A binder for this site on a DinB family protein from Bacteroidota had to solve a mixed chemical problem. The largely helical surface placed histidines and charged side chains close to nonpolar ones, so covering it meant burying hydrocarbon without stranding polar groups that had been satisfied by water. All structures described here were computed, and every change in binding is a prediction rather than a measurement.

Target sequence: MSITEHLAKSLENLYRGEPWLGVTFTEQLSRVNAQQAIKTLDESNSIWQLVNHVIFWHQRVLRRIYNEPLEQDGDLPDFYMPENHGEENWQHTIHRLKHSFDLIATAIRNFPATEIYDTFPGTEHPAIYYLQGLAEHDAYHLGQITLLSKYA

Starting binder sequence: SDDEPMTDEERKEALELLEEMADEVAEEVEEEIEADESLSPRERIRKIIEAKEEIYSYYEGILDQLSLKEIRELKAKFDASR

Here is the predicted structure of the unmutated complex.
């Protein structure tokens, strides 16, 4: 198994699999409805904002892989909270998260493994910094989502 | 009636059926592009991602255009073609 296959599988496992840390996005979010997703602890981000934040950073790394501008017209802001708090819109966000994990995992899996330690274009860091960094980032926010889901 | 808005439960079923079709089509297209040895790694990534984005957008758009009954019929035709 190549390093890029390992990194892609790590993200897929965090989404819906058997990750080392023992929790997944699908498991935790299956218990969350829209009314729970808008709640915060004090000045925290809500679950809804955290899901959109995860999608946002997947897109930024995907654009680094393409060597495209990180900010493009029509982008939702980071930590986006929609005005429509209906269950149908929450489910749409959940489907966007699913697609986001699939797209970034696909891009990482197909990334040339021989270039994983090369400086990523337009940055001062090797590709692995970003590609592994997403798993760290997603796990961090999954922990926040898990905690918030217990109090929502 | 097919003219009434879907209930939350009906909408959930519709989305699940559409996602199943989208996932199968997306996987097939990914496999086809991965098999194309004429593509560089960067070309391959771009082609797969663009194709998957189109597939996801197509099936998501169906939710606003078809009733649950029509989506069930679409799924049945889809499954029969496999």
């Amino acid at each position: 198994m190549s390093i890029t296959e390992h990194l892609a599988k790590s993200l897929e496992n965090l989404y819906r699999g058997e990750p080392w840390l023992g929790v997944t996005f699908t498991e935790q979010l299956s218990r969350v409805n829209a009314q729970q997703a808008i709640k915060t602890l004090d000045e925290s981000n809500s679950i809804w904002q955290l899901v959109n934040h995860v999608i946002f950073w997947h897109q930024r790394v995907l654009r680094r892989i393409y060597n495209e501008p990180l900010e493009q017209d029509g982008d939702l802001p980071d930590f986006y909270m929609p005005e429509n708090h209906g269950e149908e819109n929450w489910q749409h966000t959940i489907h966007r998260l699913k697609h986001s994990f699939d797209l970034i995992a696909t891009a990482i899996r197909n990334f040339p493994a021989t270039e994983i330690y090369d400086t990523f274009p337009g940055t001062e860091h090797p590709a692995i910094y970003y590609l592994q960094g997403l798993a760290e980032h997603d796990a961090y926010h999954l922990g926040q989502i898990t905690l918030l889901s217990k109090y929502a | 009636s097919d003219d009434e808005p879907m209930t939350d439960e009906e909408r959930k079923e519709a989305l699940e059926l559409l996602e199943e079709m989208a996932d199968e089509v997306a996987e097939e297209v990914e496999e086809e592009i991965e098999a194309d040895e004429s593509l560089s790694p960067r070309e391959r990534i771009r082609k797969i991602i663009e194709a998957k984005e189109e597939i996801y957008s197509y099936y998501e758009g169906i939710l606003d255009q078809l009733s649950l009954k029509e989506i069930r019929e679409l799924k049945a035709k889809f499954d029969a073609s496999r």

The 82-residue minibinder met the target with two helices. Helix 1 lay along the target's Glu88, His95 and Lys98, while helix 2 ran from the target's Pro112 past Tyr66 and Leu103 to His92. Each round edited the binder and compared the result with the baseline, the best design up to that point.

## Round 1: R46F

Arg46, in helix 2, lay against the target's Tyr66 and formed a salt bridge with Glu68. With R46F, the modelled interaction became weaker. Phenylalanine still reached Tyr66 but had no charge to offer Glu68, which probably explained the loss.

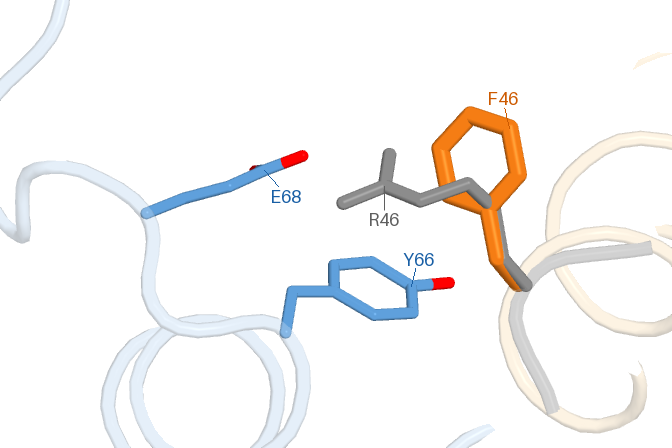
R46F beside the target's Tyr66 and Glu68, with the old side chain in gray, the new one in orange and target residues in blue. Throughout, dashed lines are the polar contacts of just the one model drawn; the text counts only contacts that most of the models share.

## Round 2: E19D

E19D shortened an acid in helix 1 that had hydrogen-bonded to the target's His95 and His99 and paired with Lys98. The modelled interaction strengthened, and this variant became the baseline. Asp19 kept the bond to His95 and lay against Lys98, while the binder's Arg11 gained a salt bridge to the target's Glu88. The shorter acid may have let the helix settle more favorably, though its own contacts did not explain the gain.

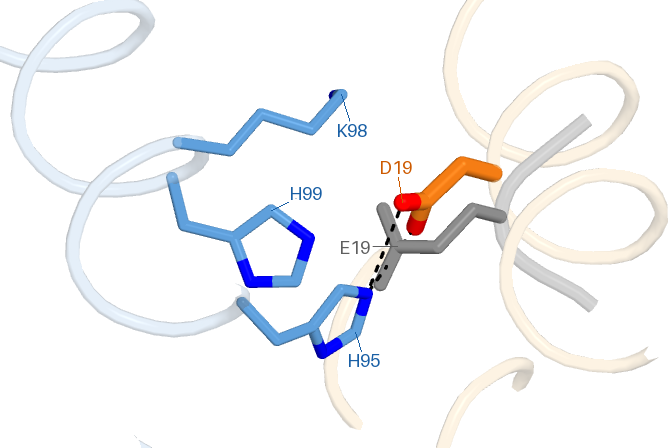
E19D with the target's His95, Lys98 and His99.

## Round 3: K12P and K52P

K12P and K52P put a proline in each helix. Lys12 had touched the target's Gln91, and Lys52 had rested on Leu103 and hydrogen-bonded to Thr106. The modelled interaction was far weaker, and the binder could no longer be placed reliably. Proline lacks the backbone NH that a helix needs, so either edit could have distorted the scaffold.

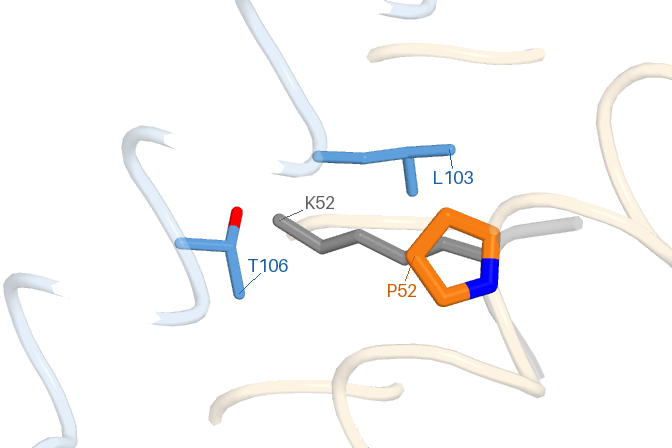
K52P, laid onto the earlier design's pose, with the target's Leu103 and Thr106.

## Round 4: P41Q

Pro41, in helix 2, sat against the target's Pro112. P41Q weakened the modelled interaction. Glutamine kept that contact and added a hydrogen bond to the target's backbone at Asn110, but the binder's Ile45 lost touch with the target's Ile65. Proline's rigidity may have helped position this end of the helix.

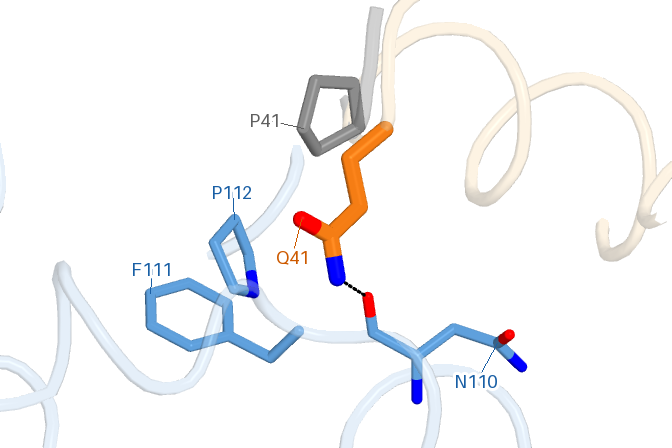
P41Q with the target's Asn110, Phe111 and Pro112.

## Round 5: D8S and I48N

D8S changed a helix 1 residue touching the target's Glu87, and I48N changed a helix 2 residue that only grazed Thr106 and Asn110. Together they gave a weaker modelled interaction. Ser8 stayed against Glu87 and Asn48 met Thr106, but the binder's Arg11 lost its salt bridge. Both new residues favor helices only weakly, a possible cause that could not be assigned to either alone.

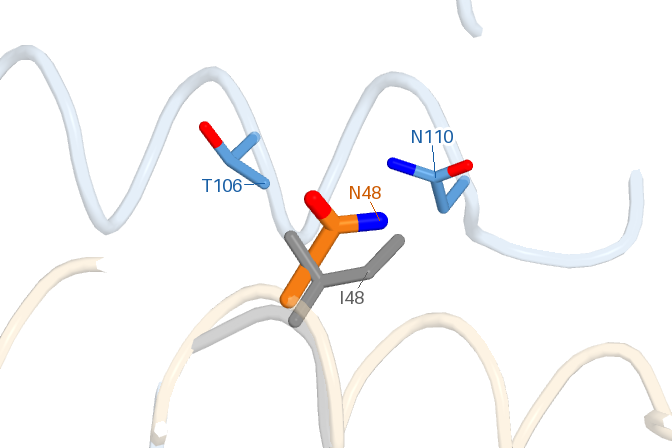
I48N with the target's Thr106 and Asn110.

## Round 6: R11F

R11F replaced the helix 1 arginine that was paired with the target's Glu88. The modelled interaction grew stronger, and the edit was carried forward. Phe11 spread across the target's Glu88, Gln91 and His92, and the binder's Asp19 now bonded to the target's Lys98 and His99. A broad ring apparently served this patch better than an exposed ion pair, since even polar side chains offer surfaces to cover.

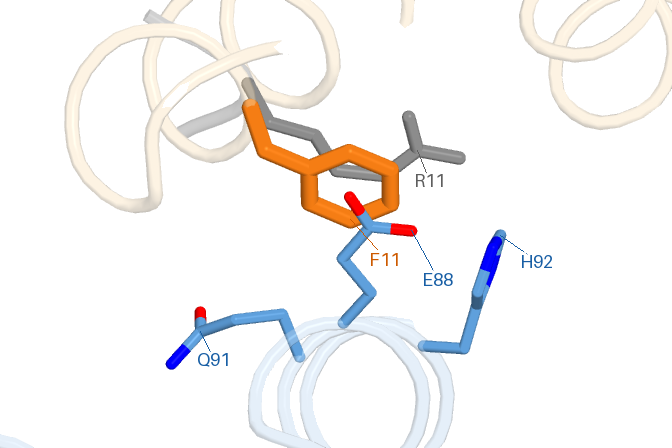
R11F with the target's Glu88, Gln91 and His92.

## Round 7: Y56R

Tyr56, in helix 2, covered the target's His99 and Leu103 and hydrogen-bonded to Asp102. Y56R left the modelled interaction weaker. Arginine bonded to His99 but lost Leu103 and did not pair with Asp102. The binder's Asp19, Glu34 and Glu60 also lost hydrogen bonds, suggesting that the ring had helped seat the wider interface.

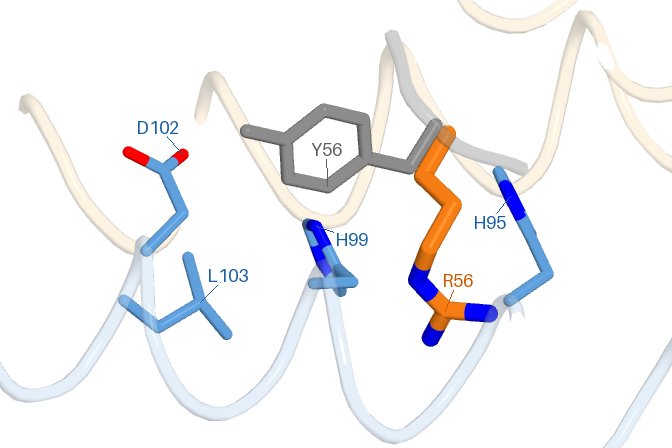
Y56R with the target's His95, His99, Asp102 and Leu103.

## Round 8: Y56F

Y56F removed only the hydroxyl with which Tyr56 bonded to the target's Asp102. The modelled interaction was essentially unchanged, and tyrosine was retained. Phenylalanine still covered the target's His99 and Leu103, so the ring seemed to matter more than the hydrogen bond.

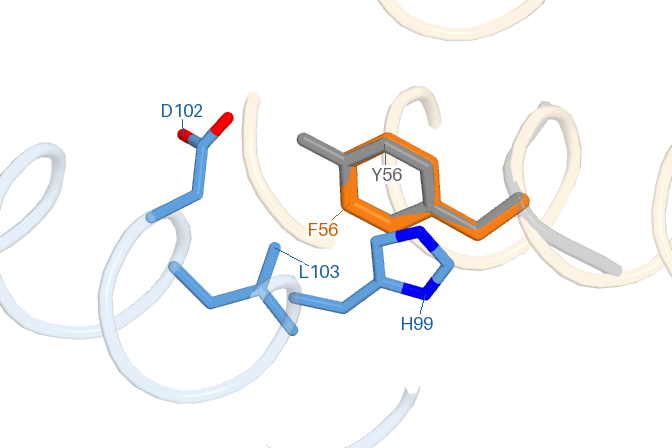
Y56F with the target's His99, Asp102 and Leu103.

## Round 9: R42N and R46M

R42N and R46M removed two arginines from helix 2. Arg42 had engaged the target's Phe111, Glu115 and the backbone of Ile65, while Arg46 had engaged Tyr66 and Glu68. The modelled interaction weakened sharply. Asn42 merely brushed the target's Pro112, Met46 kept only Tyr66, and both salt bridges vanished. This acidic region probably needed long, positive partners, although the share due to Arg42 was not isolated.

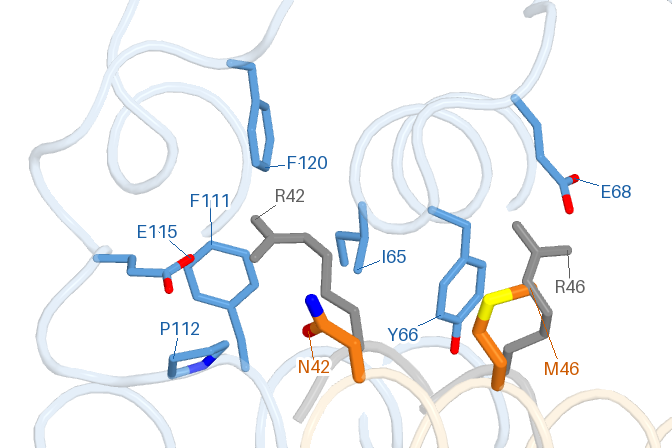
R42N and R46M with the target's Ile65, Tyr66, Glu68, Phe111, Pro112, Glu115 and Phe120.

## Round 10: E16D and L63V

E16D shortened a helix 1 residue with no steady target contact, and L63V shortened a helix 2 residue at the fringe of the target's His92. The modelled interaction became stronger, and both edits entered the baseline. Asp16 hydrogen-bonded to the target's His95, the binder's Leu15 gained contact with His92, and Val63 remained peripheral. A small adjustment in fit was plausible, but neither edit could be credited alone.

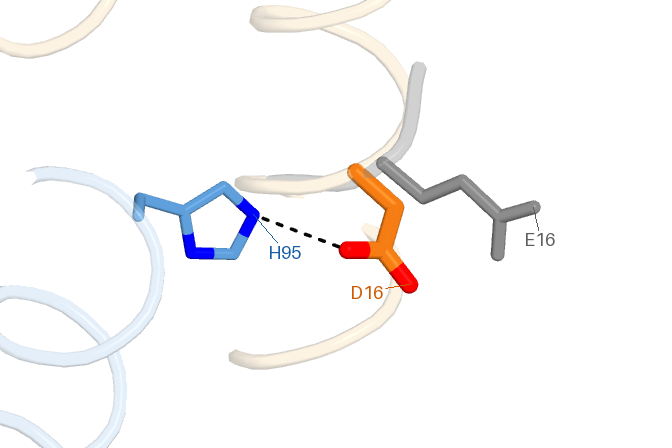
E16D with the target's His95.

## Round 11: D8E and I49N

D8E lengthened the acid beside the target's Glu87, while I49N replaced a helix 2 side chain nestled among Tyr66, Leu103 and Thr106. The modelled interaction held about level, and the baseline stood. Glu8 lay close to the like charge of Glu87, and Asn49 hydrogen-bonded to Tyr66 and the backbone of Leu103. Those bonds may have compensated for lost nonpolar contact, or the two edits may have offset each other.

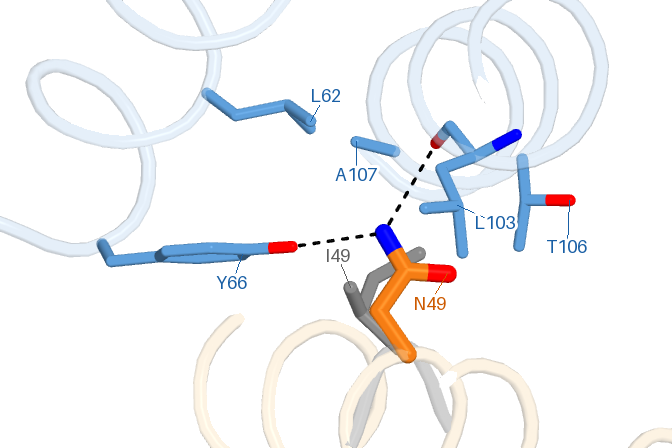
I49N with the target's Leu62, Tyr66, Leu103, Thr106 and Ala107.

## Round 12: L15N and I45W

L15N altered a helix 1 contact with the target's Gln91, His92 and His95, and I45W altered a helix 2 contact with Ile65, Ala107 and Asn110. A much weaker modelled interaction followed. Asn15 retained only His95. Trp45 reached additional target residues, including Tyr66 and Phe111, but the binder's Glu34 and Pro41 lost contacts. Lost coverage at position 15, crowding at 45, or both could have been responsible.

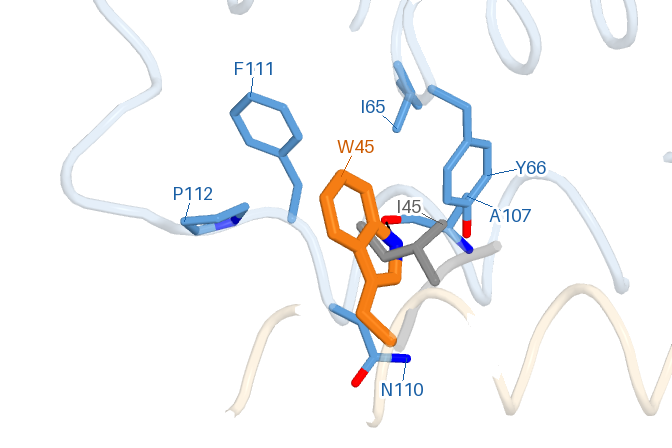
I45W with the target's Ile65, Tyr66, Ala107, Asn110, Phe111 and Pro112.

## Round 13: D19Y

Asp19 touched the target's His95, paired with Lys98 and hydrogen-bonded to His99. D19Y made the modelled interaction far weaker. Tyrosine lay against both histidines but made neither polar link. This basic cluster appeared to favor a compact acid over a large neutral ring.

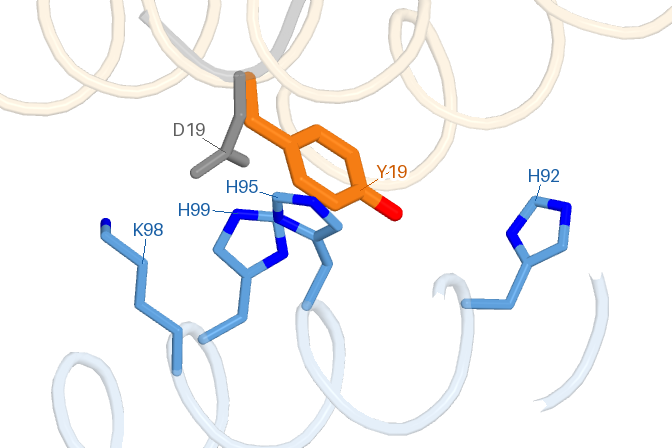
D19Y with the target's His92, His95, Lys98 and His99.

## Round 14: D16W

D16W put a bulky ring where Asp16 had hydrogen-bonded to the target's His95. Little changed in the modelled interaction, and aspartate stayed. Tryptophan only skimmed His95, suggesting that this position had room to spare and that its hydrogen bond contributed little.

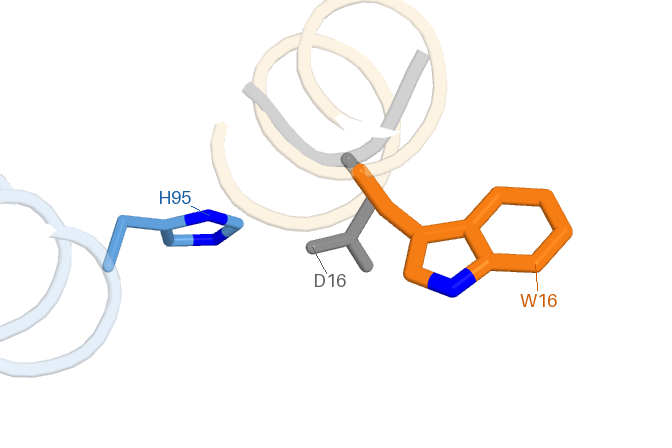
D16W with the target's His95.

## Round 15: E60Y

Glu60, in helix 2, hydrogen-bonded to the target's His92 and formed a salt bridge with Arg96. After E60Y, the modelled interaction was much weaker. Tyrosine lost both links and lay against the target's His95 instead, while the binder's Asp19 and Tyr56 lost hydrogen bonds. The acid had probably anchored this end of the helix.

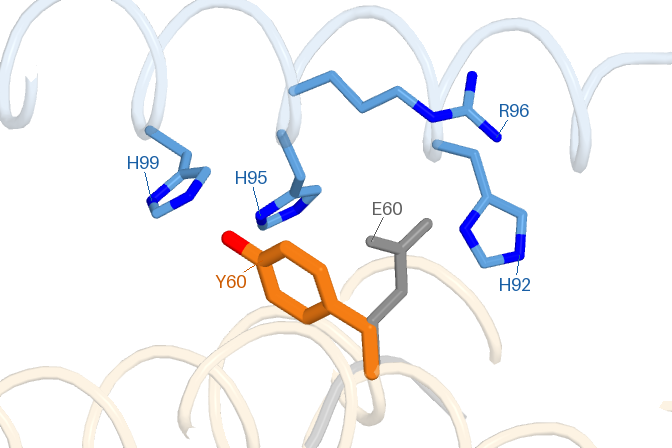
E60Y with the target's His92, His95, Arg96 and His99.

## Round 16: D16E

D16E restored the original glutamate in place of the aspartate bonded to the target's His95. The modelled interaction stayed about the same, as did the baseline. Glu16 hardly reached His95, so the bond again looked dispensable. The gain in round 10 may therefore have owed something to L63V, though contacts did not show how.

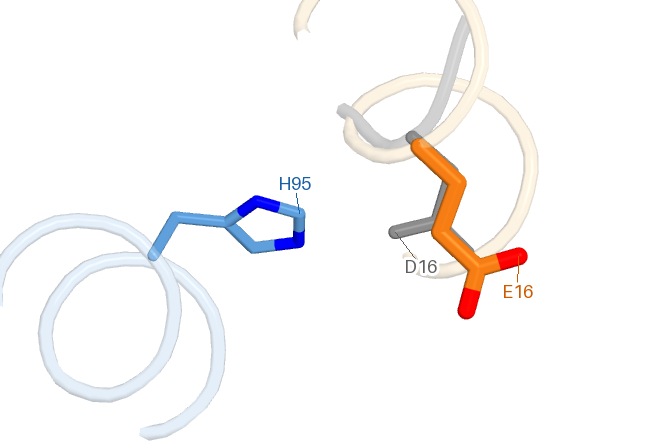
D16E with the target's His95.

## Round 17: L15M

Leu15 lay across the target's Gln91, His92 and His95. L15M made no clear difference to the modelled interaction and was not kept. Methionine lost Gln91 but still covered both histidines, which was apparently enough.

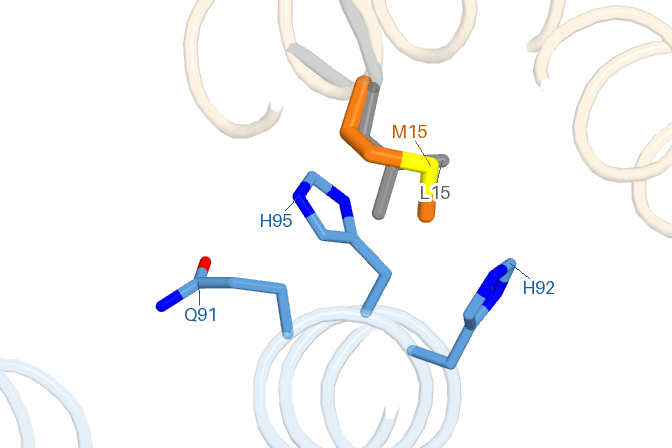
L15M with the target's Gln91, His92 and His95.

## Round 18: F11R

F11R returned arginine to the position where Phe11 covered the target's Glu88, Gln91 and His92. The modelled interaction weakened. Arginine touched Glu88 and hydrogen-bonded to His92, but neither it nor the binder's Leu15 reached Gln91. As in round 6, broad coverage seemed more valuable here than a polar link.

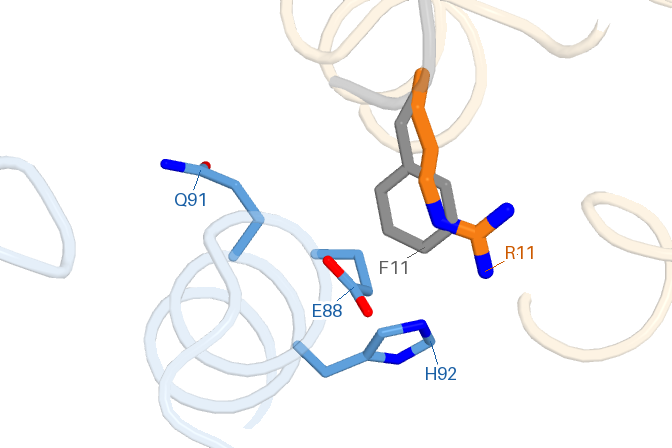
F11R with the target's Glu88, Gln91 and His92.

## Round 19: I49L and Y56Q

I49L reshaped the side chain against the target's Tyr66, Leu103 and Thr106, and Y56Q removed the ring that met His99, Asp102 and Leu103. The pair greatly weakened the modelled interaction. Leu49 kept its partners and added the target's Ala107, whereas Gln56 kept only His99. Rounds 7 and 8 made the missing ring the likelier cause, although leucine was never tested alone.

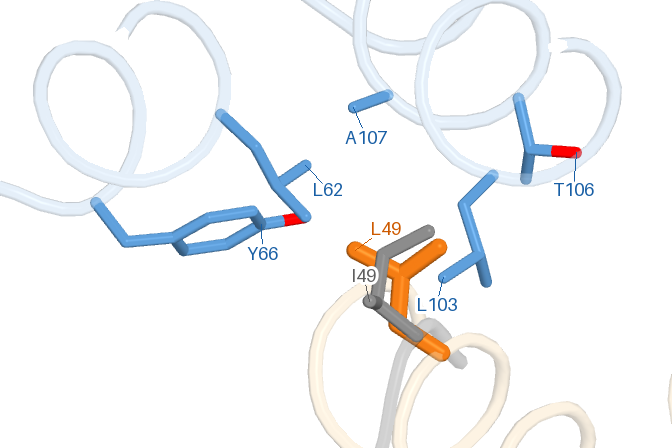
I49L with the target's Leu62, Tyr66, Leu103, Thr106 and Ala107.

## What the target wanted

The best design was the baseline from round 10, carrying R11F, E16D, E19D and L63V. Its interface was predicted with confidence, and its modelled interaction was far stronger than that of the starting design.

Final binder sequence: SDDEPMTDEEFKEALDLLDEMADEVAEEVEEEIEADESLSPRERIRKIIEAKEEIYSYYEGIVDQLSLKEIRELKAKFDASR

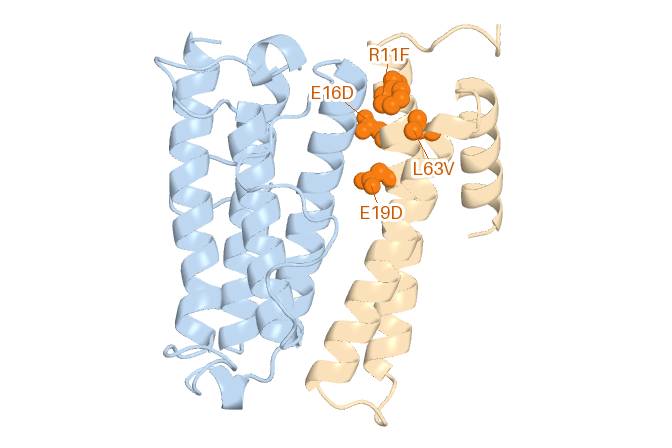
The final complex, with the target in pale blue, the binder in pale orange and the side chains that differ from the start as orange spheres.

On helix 1, the predictions favored phenylalanine at position 11 over the target's Glu88, Gln91 and His92, and a short acid at 19 beside Lys98 and His99. Leucine or methionine suited position 15, while 16 was permissive.

On helix 2, they favored an aromatic ring at 56 over the target's His99 and Leu103, glutamate at 60 facing His92 and Arg96, and proline at 41 against Pro112. Arginine was preferred at 46 opposite the target's Glu68, and probably at 42 opposite Glu115. Isoleucine remained a reasonable choice at 45 and 49, though both were varied only in paired edits.

The predictions argued against putting prolines within the helices, removing the ring at 56, or replacing the charges at 19, 46 and 60 with aromatic rings. An added hydrogen bond or a larger side chain was no sure gain if the neighboring contacts suffered.